User: What surface does this minibinder cover on Making large colonies protein, from Enterobacteriaceae?

Target: MVADSQPGHIDQIKQTNAGAVYRLIDQLGPVSRIDLSRFAQLAPASITKIVREMLEAHLVQETEIQDPGSRGRPAVGLMVETEAWHYLSVRISRGEIHLALRDLSSKLVVEEQLELALQHEQPFLSRVVEHIDRFLFAIKRSWNA

Starting binder: MSFQLTPPIFIGEDIIIILIEPKDGKVLKVKYVETDDGVLSAFYNDEDPKEAAIQMLLEFLKL

The predicted pose of the binder on its target:
């Protein structure tokens, strides 16, 4: 953002159509494809393609919803998936490191807070990497058990 | 697969976001800032970790 004197305000992140649809599902889920087409202002065929791609990538999942317009047939809604992808946030401050693993709904799965001495014989970055590696290794063992 | 960072991170209160593929717990991407010495560091303090992770994942999946 060269013309923006406020680079810390990341307020114009460009969204693809898929990104916009994903964020609507995250905000409004469970939500139908029809409603997504209206909210995203995308043709139904576009929603169908985007949703298929996100289902295949394990970003979203289908769920049953109660829709008065369905007239006795279960309606299908979309919501974010919470089993497949996870993200690790690592926060480093004031001689400590905080590691938090969350699912895509931001539910906390595992967390750890450790002291991280600013003055140490080992390089600072190497110690950060070691903490991350140990944390991830423990998670991998837990998931395979 | 092991996670690697290269040389020192200049750390205020940085946040590092790492995406993990579900089955094997593989690290897919680390978002960090490159410095003059090639040091890579994580996010700035005002970055929302969820939003950063979503953006990184969408970019990785080319969506």
């Amino acid at each position: 953002m060269v013309a923006d004197s406020q680079p810390g305000h990341i307020d114009q992140i460009k969204q693809t159509n898929a990104g916009a649809v994903y964020r609507l599902i995250d905000q409004l889920g469970p939500v139908s494809r029809i409603d997504l087409s209206r909210f995203a202002q995308l043709a139904p065929a576009s929603i169908t393609k985007i949703v298929r791609e996100m289902l295949e990538a394990h970003l979203v999942q289908e769920t049953e919803i109660q829709d008065p317009g369905s007239r006795g047939r279960p309606a299908v809604g979309l919501m974010v998936e919470t089993e497949a992808w996870h993200y690790l946030s690592v926060r480093i401050s004031r001689g400590e490191i905080h590691l938090a693993l969350r699912d895509l709904s931001s539910k906390l799965v595992v967390e750890e807070q450790l002291e991280l001495a600013l003055q140490h014989e080992q390089p600072f970055l190497s110690r950060v990497v070691e903490h991350i590696d140990r944390f991830l290794f423990a998670i991998k063992r837990s998931w395979n058990a | 697969m092991s996670f690697q960072l290269t040389p020192p991170i200049f750390i205020g209160e940085d946040i590092i976001i790492i995406l993990i593929e579900p089955k094997d717990g593989k690290v897919l991407k680390v978002k960090y800032v490159e410095t003059d010495d090639g040091v890579l560091s994580a996010f700035y303090n005002d970055e929302d970790p969820k939003e950063a992770a979503i953006q990184m994942l969408l970019e990785f999946l080319k969506l």

Model: It covers an exposed strand edge, around target residues His86 to Ile92, and the neighbouring helices and loops. The binder's first strand pairs with that edge, while its second helix lies against target Tyr22, Leu59, Trp85 and Leu104. All structures and binding effects here are computed, and none is measured.

User: What happens with D14W, I20V and L57F?

Model: Computed binding goes down. Originally, binder strand residues Asp14 and Ile20 make backbone hydrogen bonds to target Ile92 and His86, and helix residue Leu57 nestles against target Leu59, Trp85 and Leu104. The mutant has no reliable pose, so the cause is unclear.

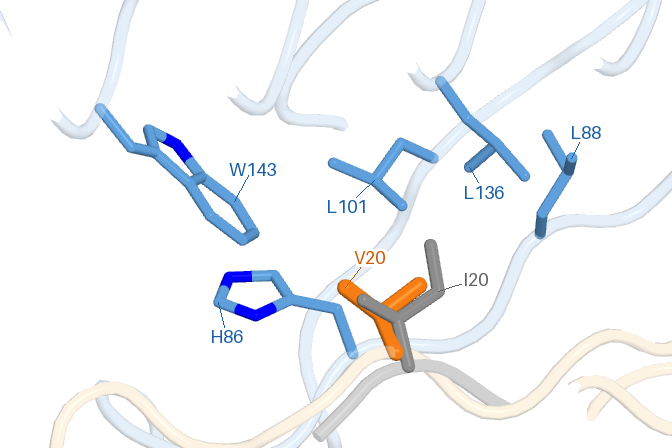
I20V beside target His86, Leu88 and Trp143, with the old side chain gray, the new one orange and target residues blue. Throughout, dashed lines are the polar contacts of just the one model drawn; the text goes by what most predictions agree on, which may be fewer bonds.

User: And E51R, L57R and F60I, all in the second helix?

Model: The predicted effect is negative. Binder Glu51 starts in a salt bridge with target Arg23, and Phe60 only grazes target Trp85. No dependable pose emerges, but the arginines plausibly put like charges together and bring a charge into Leu57's hydrophobic patch.

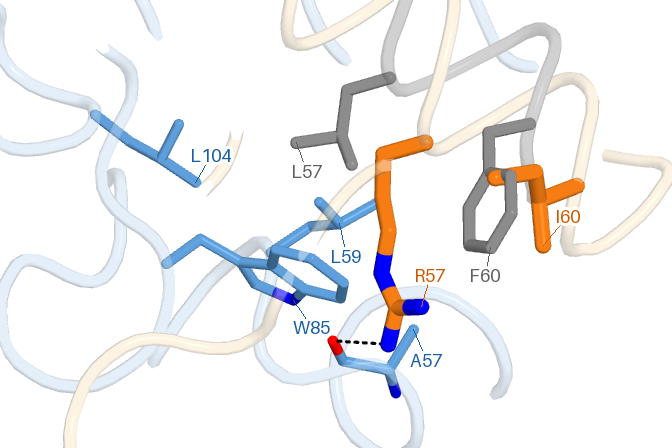
L57R and F60I near target Ala57, Leu59, Trp85 and Leu104.

User: What about L28I with L57N?

Model: Computed binding drops, and the binder's placement becomes uncertain. Both leucines normally rest on target Trp85, Leu28 from the second strand. A polar asparagine may suit that surface poorly, though the isoleucine could also contribute.

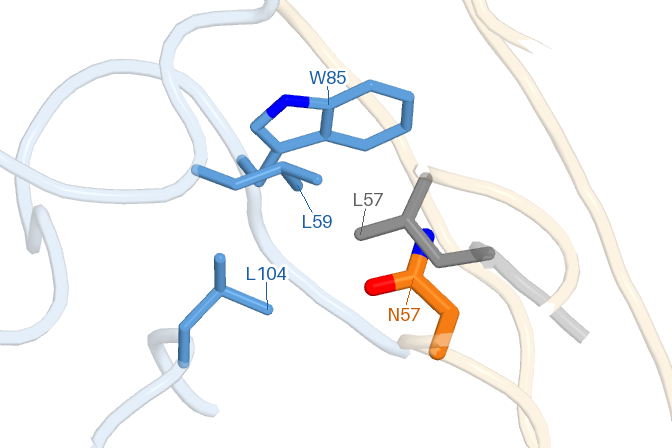
L57N beside target Leu59, Trp85 and Leu104.

User: How does L5N with L57F fare?

Model: Its predicted effect is negative, with no trustworthy pose. Binder Leu5, in a loop, has no lasting target contact to lose, so suspicion falls on the larger ring replacing Leu57.

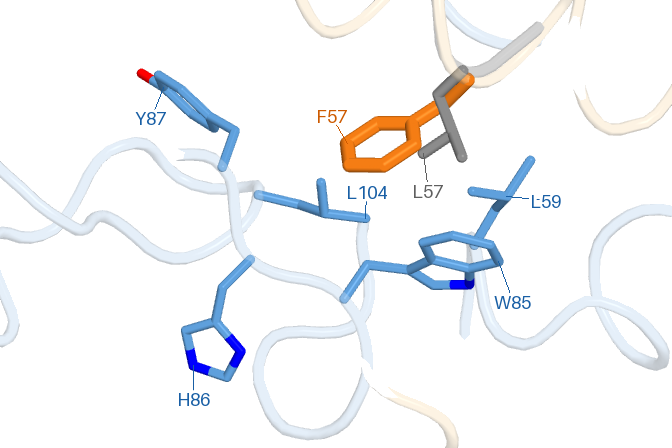
L57F among target Leu59, Trp85, Tyr87 and Leu104.

User: Suppose the edits are L57I and L61M?

Model: Computed binding falls. Binder Leu61 lies one helical turn from Leu57, against target Ala57, Leu59 and Trp85. Both replacements are hydrophobic, yet the pose is unresolved, suggesting that shape matters at one or both positions.

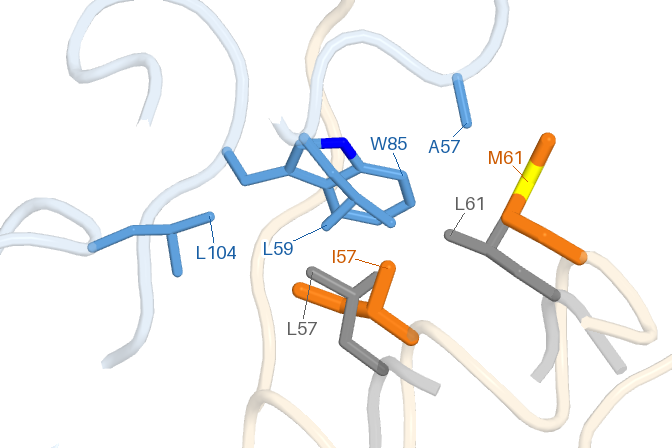
L57I and L61M facing target Ala57, Leu59, Trp85 and Leu104.

User: What does N45Q with L57F do?

Model: The predicted effect is negative here too, without a credible pose. Binder loop residue Asn45 makes no consistent target contact. L57F is again the likelier cause, although it never appears alone.

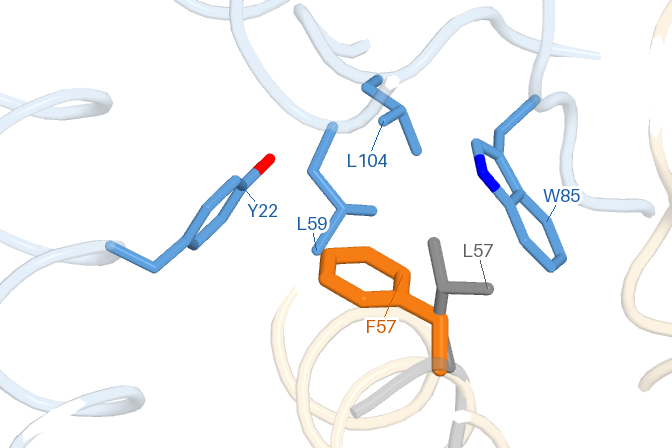
L57F near target Tyr22, Leu59, Trp85 and Leu104.

User: And I15V with K50F?

Model: Computed binding goes down, so the starting binder remains the working design. Its strand residue Ile15 only brushes target Val90, while helix residue Lys50 forms a salt bridge with target Asp26. Phenylalanine cannot supply that charge, a possible reason the mutant finds no convincing pose.

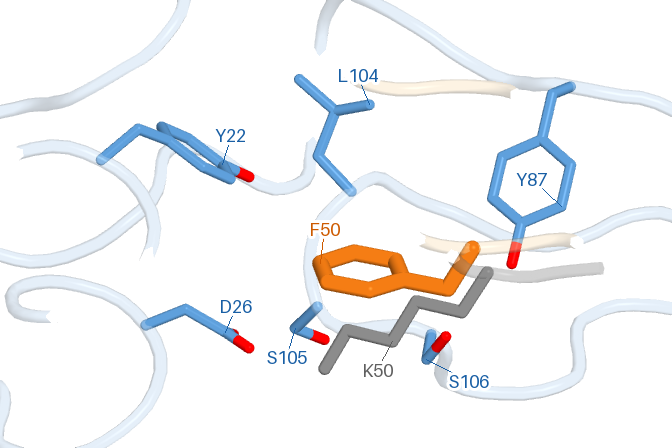
K50F near target Tyr22, Asp26, Tyr87 and Leu104.

User: What comes of G12A, E21L and P22D?

Model: Computed binding goes up sharply, and this mutant becomes the working design. At the end of the binder's first strand, Glu21 hardly meets target Trp85 and Trp143, whereas Leu21 pairs its backbone with target His86 and packs against His86 and Leu136. In the next loop, Asp22 keeps proline's contact with target Trp85 but not Ala84. Ala12, in the first helix, loses glycine's faint contacts.

The pose moves, and the strand pairing slips by one residue: binder Ile15 and Ile17 now hydrogen-bond to target Ile92 and Val90. Leucine may favor this register by covering a hydrophobic spot that suits glutamate poorly, but no edit is isolated.

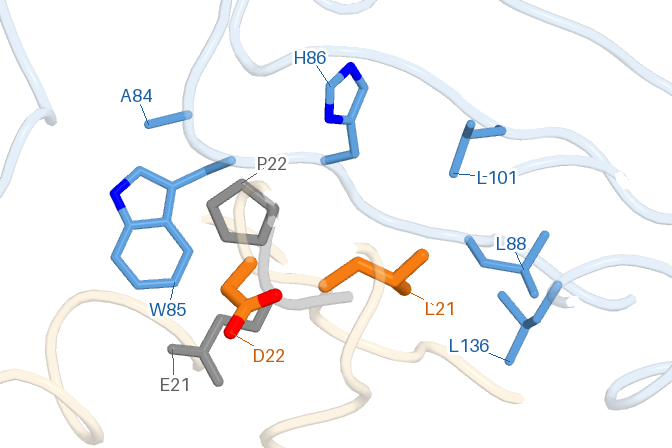
E21L and P22D near target Trp85, His86 and Leu136, with the old binder laid onto the new pose.

User: From that design, what about S2K and I16V?

Model: The predicted effect is negative. Binder loop position 2 stays free of stable target contacts, and Val16 leans on target Arg91 as Ile16 does. Binder Asp14 even gains a hydrogen bond to target Ser93, so the contacts leave the decline unexplained.

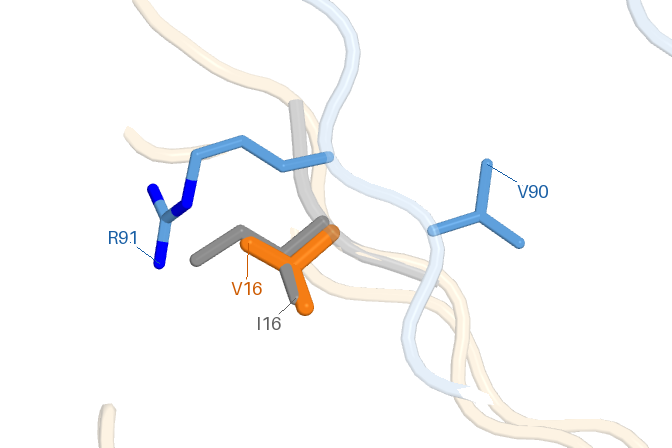
I16V beside target Val90 and Arg91.

User: How about E51W and L58I in the second helix?

Model: Computed binding is essentially unchanged, and the working design stays. Binder Trp51 trades glutamate's salt bridge with target Arg23 for packing across target Tyr22, Arg23 and Asp26, and Ile58 settles on target Ala18. Binder Lys50 and Ile54 gain packing, but Gln55 loses its hydrogen bond to target Arg23, and Leu57 leaves target Leu59. Gains and losses may cancel.

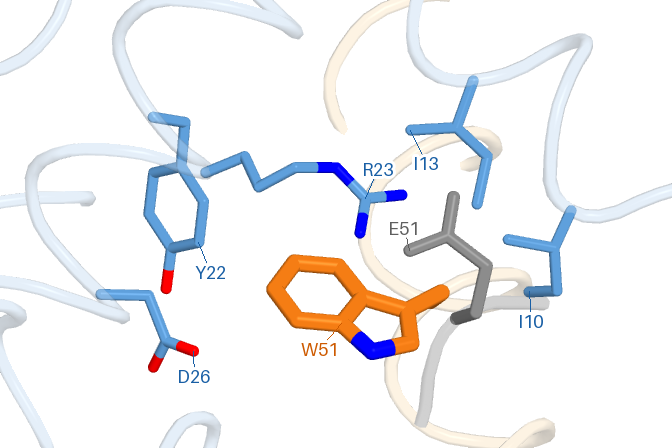
E51W near target Tyr22, Arg23 and Asp26.

User: And A53I with L63N?

Model: The predicted effect is strongly negative, and no reliable pose remains. In the working design, helix residue Ala53 sits against target Tyr87 and terminal Leu63 against target Glu53. Isoleucine may crowd the former site, or asparagine may give up useful packing at the latter.

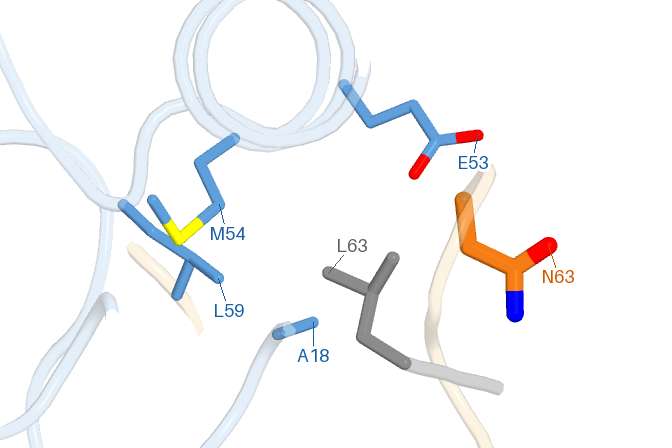
L63N near target Ala18, Glu53, Met54 and Leu59, with the mutant laid onto the earlier design's pose.

User: What do P49A and K50R do?

Model: Computed binding goes up, and both edits join the working design. Binder Arg50 keeps lysine's salt bridge with target Asp26, adds a hydrogen bond to the target Leu104 backbone, and packs on Leu104 and Ser105. Its broad guanidinium group can serve several partners at once. Ala49, like proline, only skims target Tyr87 and Ser89.

The pose shifts: binder Tyr44 gains a backbone hydrogen bond to target Arg91, and Asp46 a salt bridge with target Arg102, while Lys23 stops packing on target Ala84. Arginine is the more visible contributor, but removing proline could also help the helix settle.

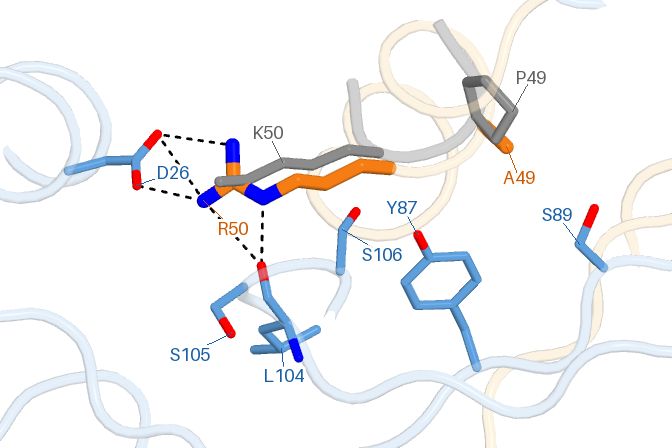
K50R and P49A near target Asp26, Tyr87, Leu104 and Ser105.

User: What follows from I20P, D46I and L61F?

Model: Computed binding falls steeply, with no dependable pose. Binder Ile20 now has little target contact, but proline could distort its strand. D46I removes the charge that pairs with target Arg102, and L61F puts a bulkier group by target Leu59 and Trp85. Any of these might be responsible.

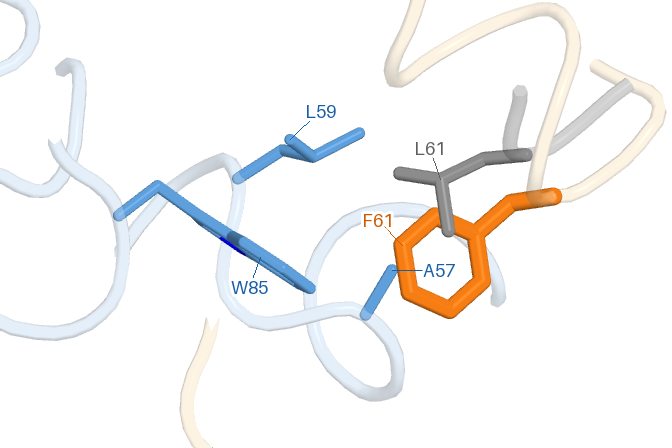
L61F beside target Ala57, Leu59 and Trp85.

User: And A12F, L28S and L57M?

Model: This mutant has a large negative predicted effect and cannot be placed with confidence. Binder Ala12 has no regular target partner, but Leu28 and Leu57 both cover target Trp85. Small, polar serine and flexible methionine may cover it less well.

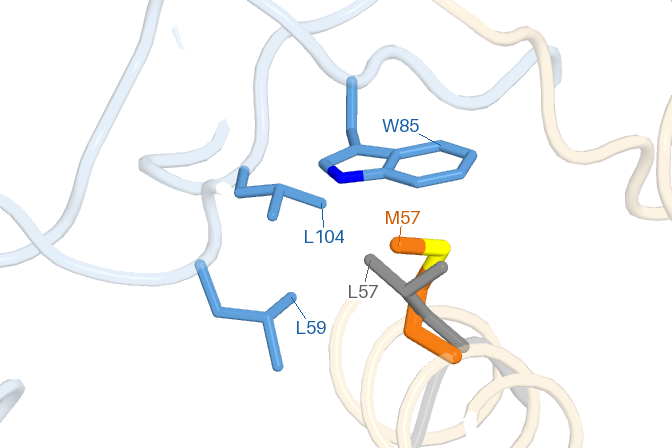
L57M against target Leu59, Trp85 and Leu104.

User: What about I18V with D46I?

Model: Computed binding goes down a long way. Binder Ile46 still touches target Arg102 but cannot form aspartate's salt bridge, a plausible cost. On the strand, Val18 contacts target Tyr87 instead of Ser89. Binder Phe3 gains packing on target Val129, but Ile15 loses it on target Ile92, and Tyr44's hydrogen bond disappears.

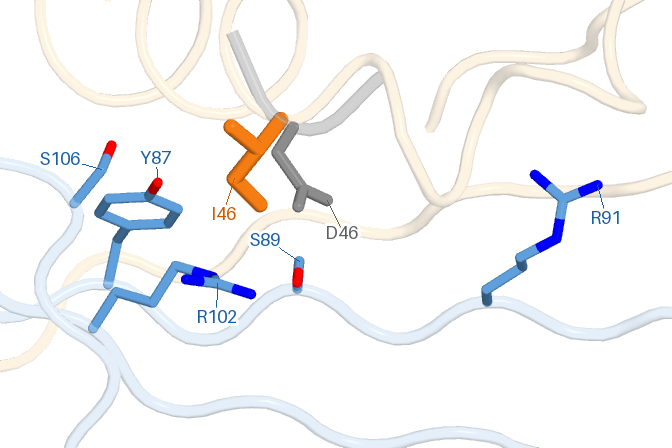
D46I near target Arg91, Arg102 and Ser106.

User: How do I16L, V27N and V33I turn out?

Model: The predicted effect is heavily negative. Binder Leu16 loses isoleucine's packing on target Arg91, loop residue Asn27 loses valine's on target Met1, and second-strand position 33 remains peripheral. Binder Ile18 also leaves target Ser89. These losses seem to outweigh new contacts from binder Ile20 and Lys23 to target Trp85 and Ala84.

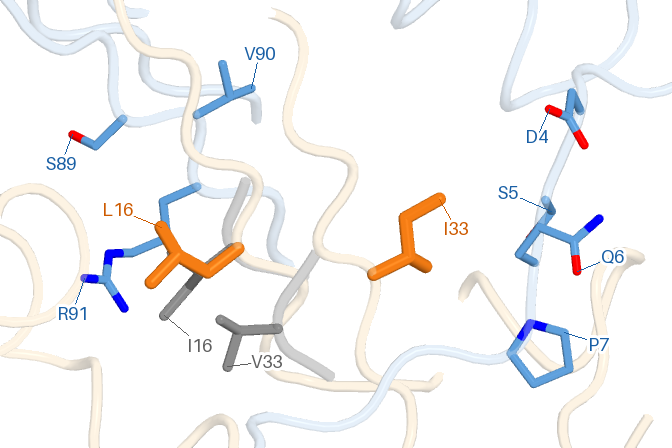
I16L and V33I near target Asp4, Gln6, Val90 and Arg91.

User: And I15L with I18M, both on the first strand?

Model: Computed binding drops sharply. Binder Leu15 retains the backbone pairing and packing with target Ile92, while Met18 keeps target Ser89 and adds Tyr87. Elsewhere, binder Glu13 reaches target Arg94, Tyr44 loses its hydrogen bond, and Leu57 leaves target Leu104. These changes hardly explain so large a drop, though isoleucine's preference for strands may matter.

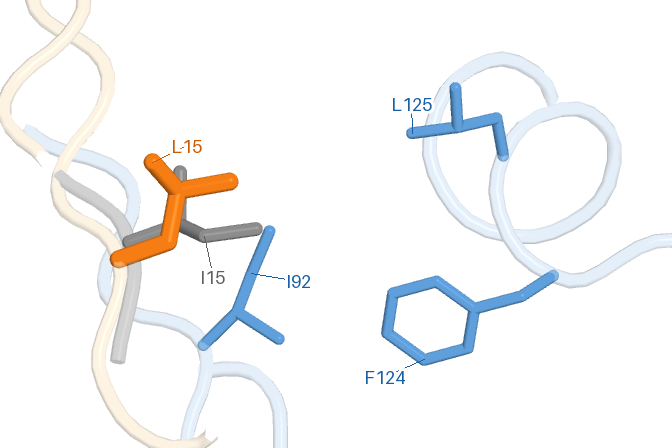
I15L beside target Ile92, Phe124 and Leu125.

User: What happens with I17F, L19E and Y44L?

Model: The predicted effect is very negative. Binder Phe17 keeps its backbone bond to target Val90 and adds packing on Val90 and Ile132. Glu19 preserves leucine's contacts with target Leu88, but places a charge beside that hydrophobic residue. Leu44 loses the loop's hydrogen bond to target Arg91. The pose shifts, and binder Ile15 and Ile16 let go of target Ile92 and Arg91, so added bulk or charge may be disrupting the strand pairing.

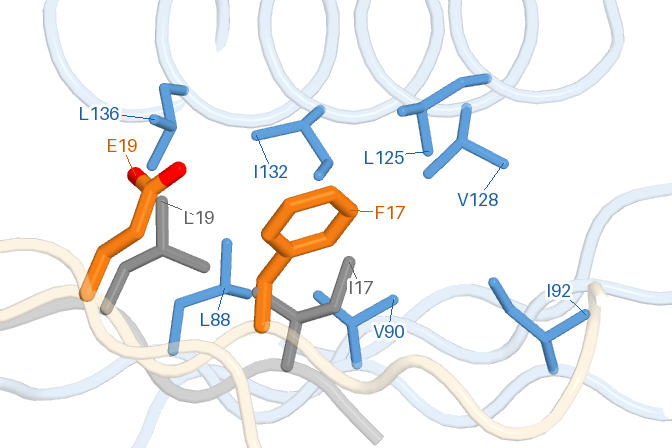
I17F and L19E near target Leu88, Val90, Ile132 and Leu136.

User: Which design is best overall, and what does this target want?

Model: The working design carrying G12A, E21L, P22D, P49A and K50R is best, with computed binding far above the start and a confidently predicted interface.

Final binder: MSFQLTPPIFIAEDIIIILILDKDGKVLKVKYVETDDGVLSAFYNDEDAREAAIQMLLEFLKL

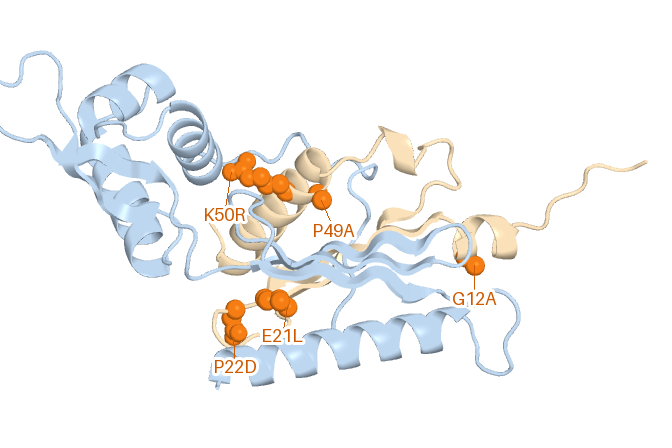
The whole final complex, with the target pale blue, the binder pale orange and side chains that differ from the start as orange spheres.

Model: The predictions favor a hydrophobic strand whose Ile15, Ile17, Leu19 and Leu21 pair with target Ile92, Val90, Leu88 and His86, with binder Ile16 and Ile18 resting on target Arg91 and Ser89. They also favor leucines at binder positions 28, 57 and 61 around target Trp85, and a small Ala53 against target Tyr87.

Around this core, they favor complementary charges: binder Arg50 for target Asp26, and binder Asp46 for target Arg102. Binder Glu51 pairs with target Arg23, although tryptophan there appears tolerable alongside L58I.

They disfavor replacing binder Leu57, even conservatively, removing the charge at 46 or 50, and reshaping the strand's isoleucines or adding proline or charge mid-strand. Because every mutant combines edits, these preferences for individual positions remain inferences.